Side-chain recognition between a minibinder and a NimC/NimA family protein

The target is a NimC/NimA family protein from Bacillota.

Target sequence: MSQIYNFIKECGTFFVLTFNNDFPAGRPFGAIMEYNNNLYISTSDTKSVYKQLAKHNKIQIVALKNGTRDWVRVSGIATECVDPTIMKRMLEECPVLTKHFSSADAPHYSLFQVEIVNSEFYS

Starting binder sequence: QKFPPDADENSPEFQRVKEAAQREFDRLLRPAALKKKSPESEAENLRKAQELAQKMKELGVTSLFV

The predicted pose of the binder on its target:
Amino acid sequence: MSQIYNFIKECGTFFVLTFNNDFPAGRPFGAIMEYNNNLYISTSDTKSVYKQLAKHNKIQIVALKNGTRDWVRVSGIATECVDPTIMKRMLEECPVLTKHFSSADAPHYSLFQVEIVNSEFYS
Amino acid sequence: QKFPPDADENSPEFQRVKEAAQREFDRLLRPAALKKKSPESEAENLRKAQELAQKMKELGVTSLFV
């Protein structure tokens, strides 16, 4: 776990892939936390990615280490996390999120636990 | 060209730029999801996606990252 998390964190920007009905959809993300052997990503419940994960909880994370050919593909299951203690921890570990979510009670602030099912490293 | 930090994200111009970026992210990332390309080709597509993400940050379209 920590190897995957450390690699993605080192990349800075990573990409989240979801099902958009019959087609894949992807977009950049910048905040990630490792806690209790799971990854956590944050979004707004007004975004299409929130609705897509609510409909189909399979997710992929892909990330390239800048200036290299080294990248990872992580396949996982995303489950919304509503535990306010974990949601507060996410804001503390990823302070960039506070530009959009002032506290764990902020409107539209949503958190997803990602349970890793598989990972593939490439060079 | 740059959107200010308090720009109206509902404006037609903001939404058009955001939607165009989203289409390009979908195009660049779709082959990774399908495993139909070589690891080298996927790395190049990810590099292009990183460049697009950086450009969107520079334009002030940061709501894509949250």
């Amino acid at each position: 776990m920590s190897q995957i998390y450390n690699f993605i964190k080192e990349c800075g920007t990573f990409f989240v892939l979801t099902f958009n009905n019959d087609f894949p959809a992807g977009r950049p993300f910048g905040a990630i936390m490792e806690y209790n052997n799971n990854l956590y990503i944050s979004t707004s419940d007004t975004k299409s990615v929130y609705k897509q994960l609510a409909k189909h909880n399979k997710i992929q994370i892909v990330a390239l280490k800048n200036g290299t050919r080294d990248w990872v593909r992580v396949s996982g299951i995303a489950t919304e996390c509503v535990d306010p203690t974990i949601m507060k921890r996410m804001l503390e570990e990823c302070p960039v999120l506070t530009k959009h979510f002032s506290s764990a009670d902020a409107p539209h602030y949503s958190l997803f636990q990602v349970e890793i099912v598989n990972s593939e490293f490439y060079s | 060209q740059k959107f200010p930090p308090d720009a109206d994200e509902n404006s037609p111009e903001f939404q058009r730029v955001k939607e165009a970026a989203q289409r390009e992210f979908d195009r660049l990332l779709r082959p990774a999801a399908l495993k139909k390309k070589s690891p080298e080709s996927e790395a190049e597509n990810l590099r292009k996606a990183q460049e697009l993400a950086q450009k969107m940050k520079e334009l002030g379209v940061t709501s894509l990252f949250v």

All structures and binding outcomes here are computed predictions, with no measurements behind them.

With D26->N/V66->H applied to the starting binder, predicted binding is enhanced. In the first helix, N26 keeps the aspartate's hydrogen bond to the backbone of target G26. At the C-terminus, V66 lies against target H100 and F101, whereas H66 settles among target R27, F29, T43, K47 and V49, hydrogen-bonding to T43 and pairing its backbone with those of P28 and G30. Either mutation could account for the gain. This variant becomes the working design.

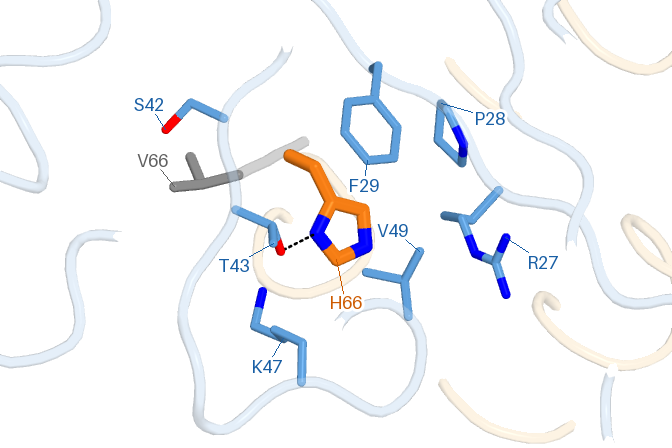
V66->H near target R27, F29, T43 and K47, with the old side chain gray, the new one orange and target residues blue. Here and below, any dashes link polar atoms that lie close in one sampled model; the discussion ignores those that don't recur across predictions.

If the binder is given F25->Y/E40->R/L46->R, it is expected to bind far worse. No reliable complex emerges, so only the old contacts offer clues. F25 rests on target F15 and P28, while L46, in the second helix, covers target V62, L64 and W71; E40 only grazes target R69. Bringing a hydroxyl and a charge onto those nonpolar surfaces is plausibly costly.

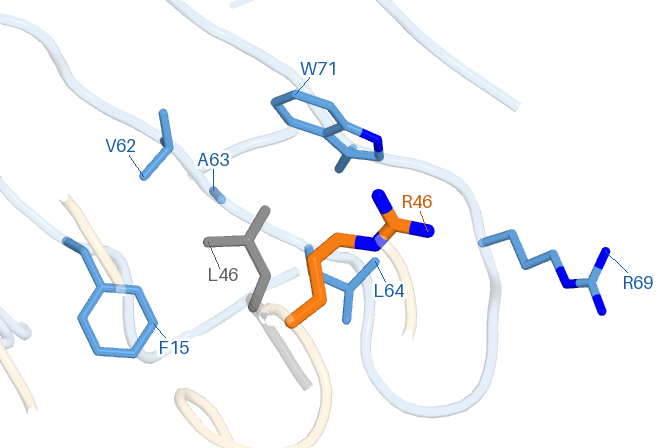
L46->R laid onto the earlier design's pose, beside target V62, L64 and W71.

For N26->Y/L64->Y, the predicted effect is strongly unfavorable. Y26 leans on target P24 in place of the hydrogen bond to target G26, and loop residue Y64 makes fuller contact with target P28. Binder Q22 also loses its bond to G26, and binder H66 leaves target R27 and F29, suggesting that the added bulk unsettles this stretch of the interface.

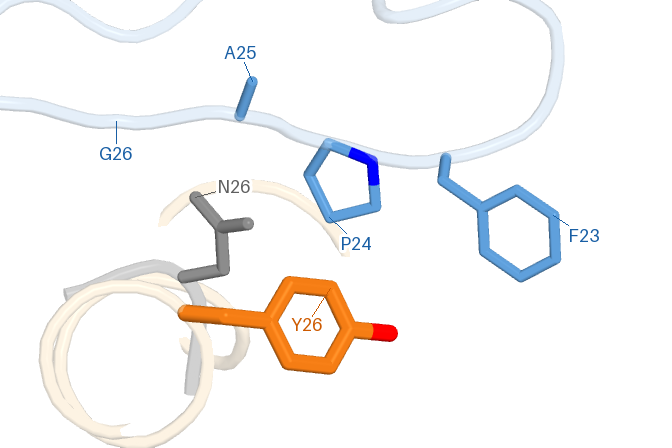
N26->Y beside target F23, P24, A25 and G26.

With L64->F applied, modelled binding is essentially maintained. The binder's leucine only brushes target R27 and P28; phenylalanine sits against P28 without evident benefit and is not kept. Tolerance of a ring here points toward Y26 as the preceding variant's problem, although the hydroxyl of Y64 is not cleared.

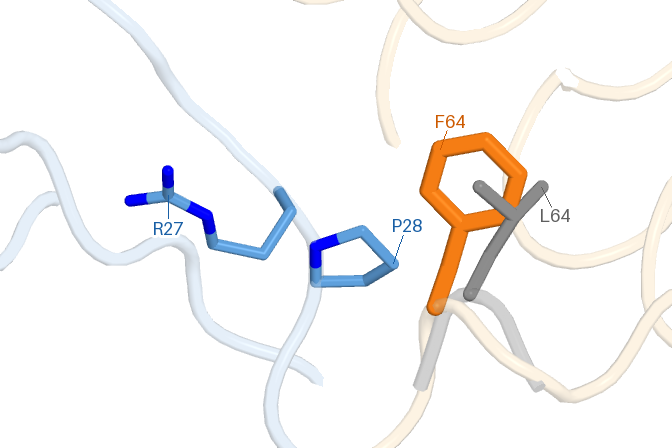
L64->F beside target R27 and P28.

If the binder receives Q22->M/L46->A/A53->Y, it is predicted to bind much more weakly, and its placement becomes uncertain. Methionine lacks the amide that Q22 offers the backbone of target G26. Alanine cannot reach as far as L46 across target V62, L64 and W71, and tyrosine may crowd the spot where A53 meets target P28. Any of these could contribute.

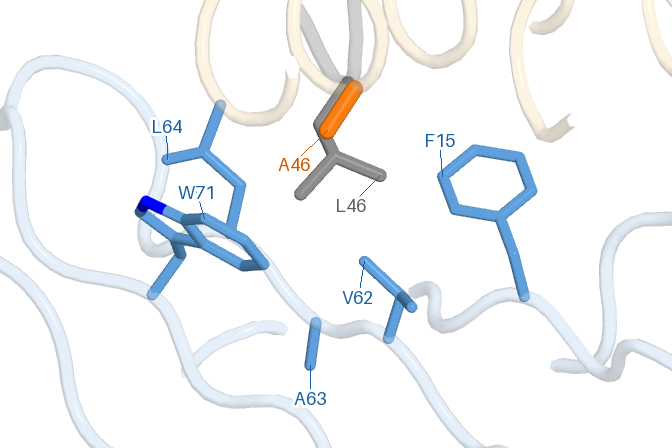
L46->A facing target V62, L64 and W71.

For L29->I/E42->R/A43->G, the computed effect is also strongly unfavorable, with no dependable binding geometry. In the working design, L29 touches target F15 and G26, and E42 lies on target W71 while forming a salt bridge with target R73. Arginine could turn that attraction into repulsion. A43 hardly reaches the target, but glycine there may loosen the second helix.

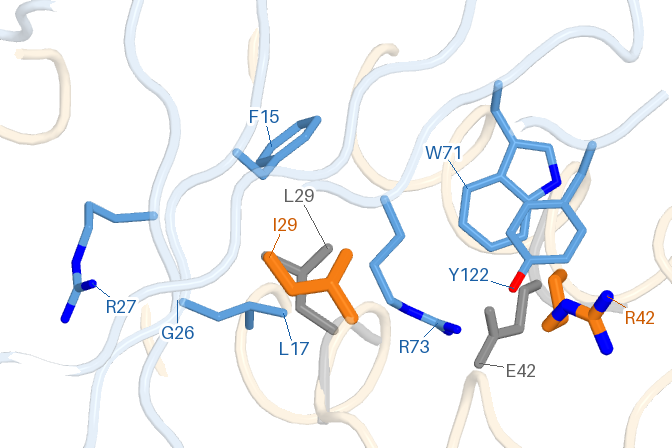
L29->I/E42->R with target F15, L17, G26, W71 and R73.

With L29->I applied alone, predicted binding is reduced, though less severely. Isoleucine still meets target F15 and G26 and also reaches L17, so lost contacts do not explain the result. Branching at the beta carbon may fit this position in the first helix less comfortably. The working design keeps leucine.

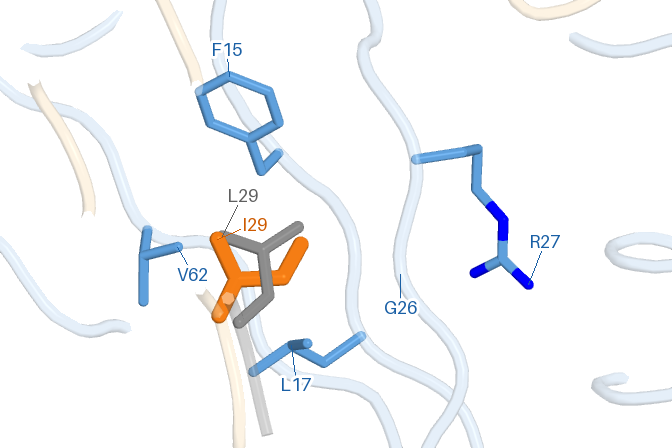
L29->I against target F15, L17 and G26.

If the binder is given L29->H/E40->D, it is expected to bind far worse, and no convincing bound arrangement is found. E40 is peripheral, just reaching target R69, and aspartate preserves its charge. The likelier cause is the polar imidazole replacing leucine against the ring of target F15.

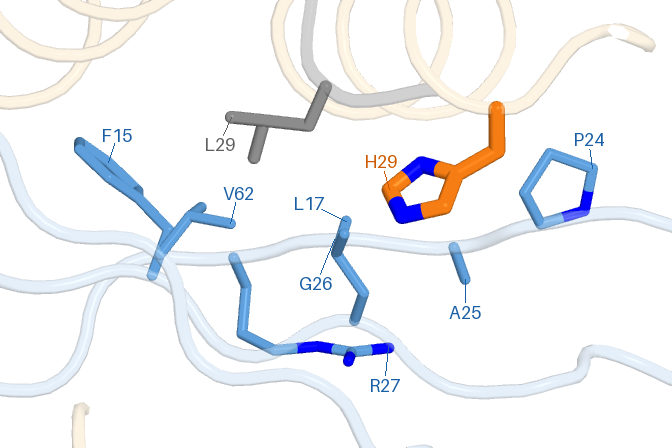
L29->H laid onto the earlier design's pose, near target F15, L17 and G26.

For E42->Q, the predicted effect is favorable. Glutamine stays against target W71 but gives up the salt bridge with target R73, which now hydrogen-bonds to the backbone of binder A32. Binder N26 gains contact with target A25, and binder R30 bonds to the backbone of target P24 as binder P31 leaves that proline. Removing the charge may free R73 and let the first helix seat better. This variant becomes the working design.

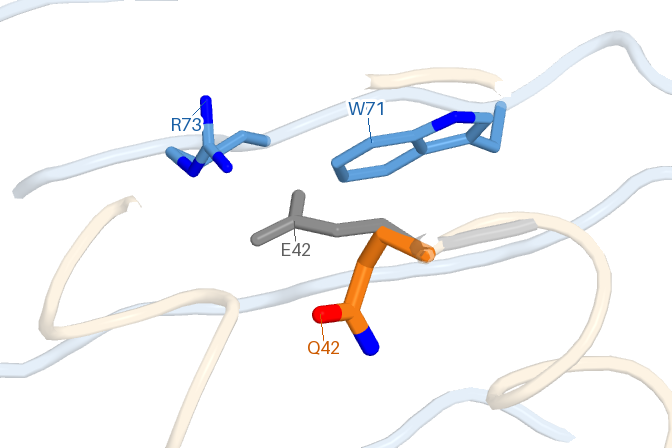
E42->Q beside target W71 and R73.

With F25->R/L29->M applied, modelled binding is sharply reduced and the binder cannot be placed reliably. F25 and L29 lie a helical turn apart and together cover target F15, L17, G26 and P28. Methionine remains nonpolar, so the charged arginine is the stronger suspect, but their effects are not separated.

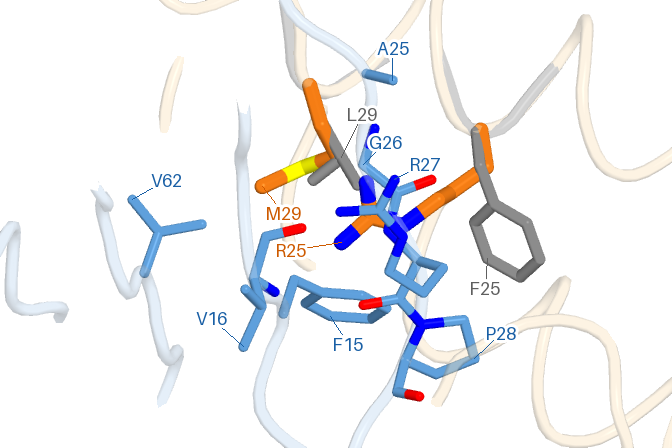
F25->R/L29->M laid onto the earlier design's pose, near target F15, G26 and P28.

If the binder takes L29->V/R47->F, it is predicted to bind worse. The shorter valine retains target F15 and L17 but loses G26, and binder Q50 slips off F15. F47, like the arginine before it, only skims target L64. The result fits the idea that beta-branched residues suit position 29 poorly.

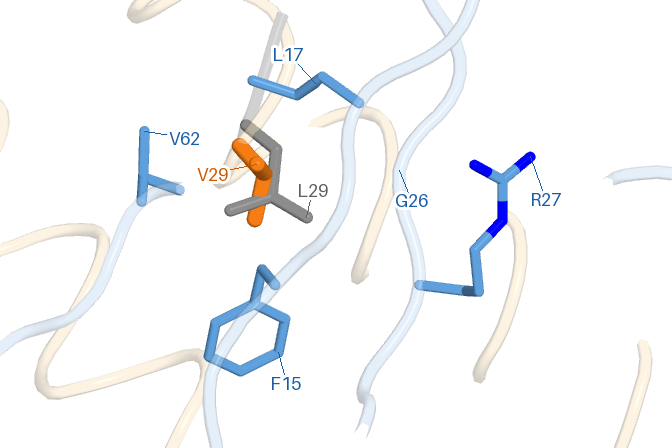
L29->V near target F15, L17 and G26.

For F14->Y/A32->V/H66->V, the computed effect is favorable. Near the end of the first helix, V32 keeps the backbone hydrogen bond to target R73 and adds nonpolar contact with target V62 and W71. V66 gives up the histidine's backbone pairing and returns to target H100 and F101, still touching T43. Neither residue at position 14 engages the target steadily. Elsewhere, binder Q42 bonds to target R73 and binder A43 reaches target W71, while binder R30 loses its bond to target P24 and binder K18 approaches the like-charged target K47. The added packing of V32 is an appealing explanation, but it is not isolated. All three mutations enter the working design.

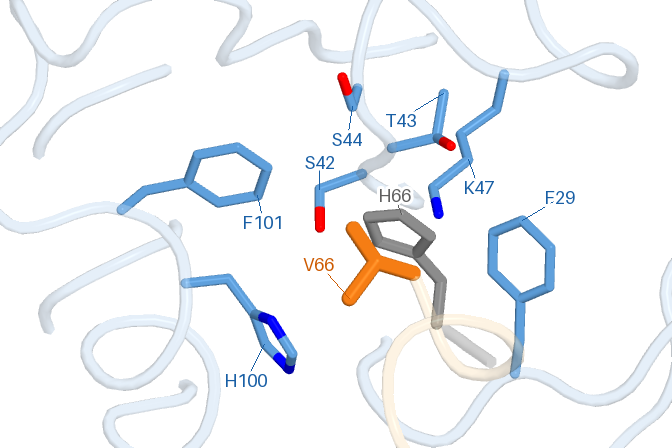
H66->V among target T43, K47, H100 and F101.

With Q22->H/L29->S applied, predicted binding is greatly reduced. H22 loses the hydrogen bond to target G26 and finds no stable partner. Small, polar S29 abandons target F15 and G26 and scarcely reaches L17, while binder V32 comes off target W71. The first helix appears to lose polar and hydrophobic support together.

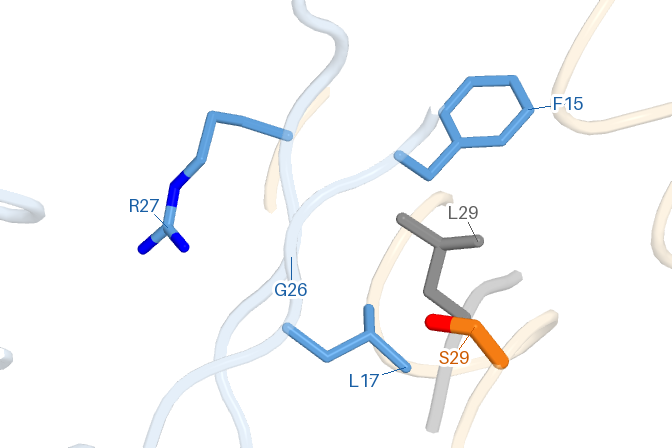
L29->S near target F15, L17 and G26.

If the binder is given N45->Y/S63->G, it is expected to bind about as well as before. Position 45 makes no lasting contact with either side chain, and loop position 63 bonds to target K47 through its backbone, which glycine preserves. Binder R30 and A43 lose contact with target P24 and W71, respectively, at no apparent net cost. The working design is unchanged.

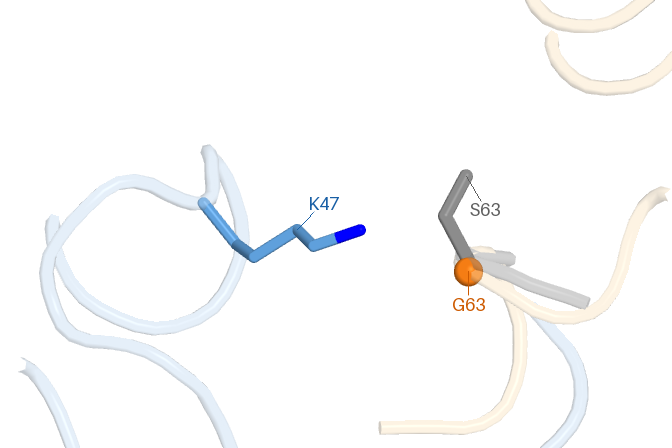
S63->G beside target K47.

For E40->W/R47->Y/F65->T, the predicted effect is neutral. W40 trades a salt bridge with target R69 for packing against it and a hydrogen bond to the backbone of target S123. Y47 has less contact with target L64 than R47 now has, and binder A43 leaves target W71. In the tail, T65 touches target P28 as phenylalanine does. Gains and losses may cancel, and the mutations are not kept.

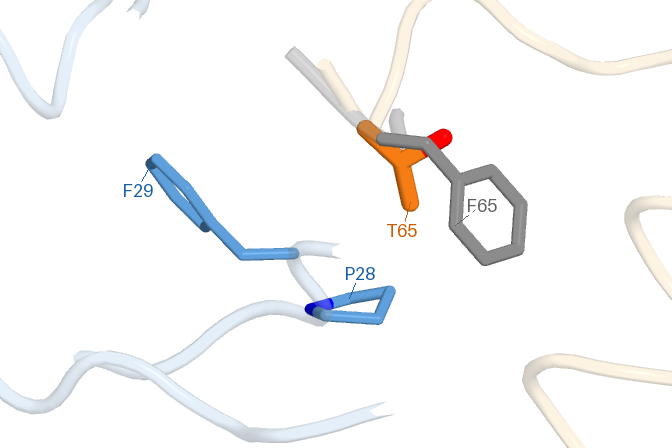
F65->T beside target P28 and F29.

With K35->G/V66->F applied, modelled binding is maintained. In the loop between the helices, glycine removes both a salt bridge with target E120 and a close approach to the like-charged target R73, perhaps offsetting changes. F66 keeps target T43 and F101 but loses H100, and binder A43 again leaves target W71. The working design stands.

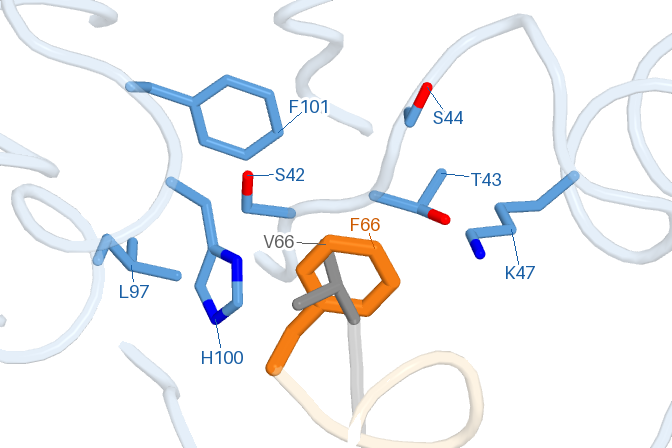
V66->F near target T43, H100 and F101.

The best design overall carries F14->Y/D26->N/A32->V/E42->Q, with position 66 back at valine, and is predicted to bind far better than the starting binder.

Final sequence: QKFPPDADENSPEYQRVKEAAQREFNRLLRPVALKKKSPESQAENLRKAQELAQKMKELGVTSLFV

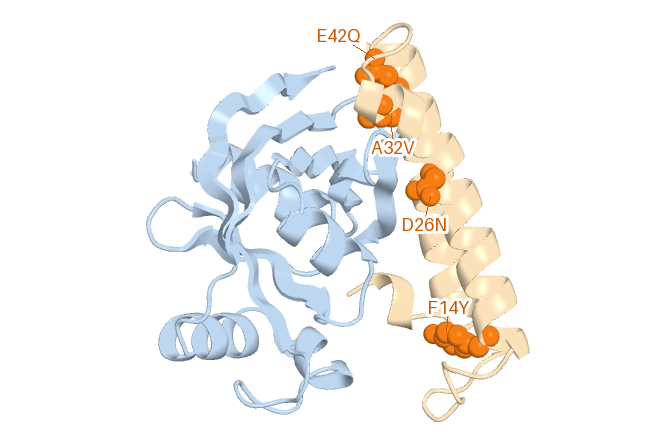
The final complex, with the target pale blue, the binder pale orange and side chains that differ from the start as orange spheres.

The predictions favor a binder with a hydrophobic center: F25 and L29 over target F15, L17 and P28, and L46, joined by V32, over target V62, L64 and W71. The clearest preference is for leucine at position 29, where even isomeric isoleucine falls short. Around this center, the best design uses neutral amides: Q22 and N26 at the backbone of target G26, Q50 at the backbone of target L64, and Q42 beside target W71 and R73, where glutamine outperforms a salt-bridging glutamate.

Binder positions 35, 40, 45, 47 and 63 to 66 appear more permissive. The predictions argue against beta branching at position 29 and, on the evidence of combined mutations only, against polar, charged or undersized replacements at 25, 29 and 46, loss of the amide at 22, bulky rings at 26 and 53, and a positive charge at 42.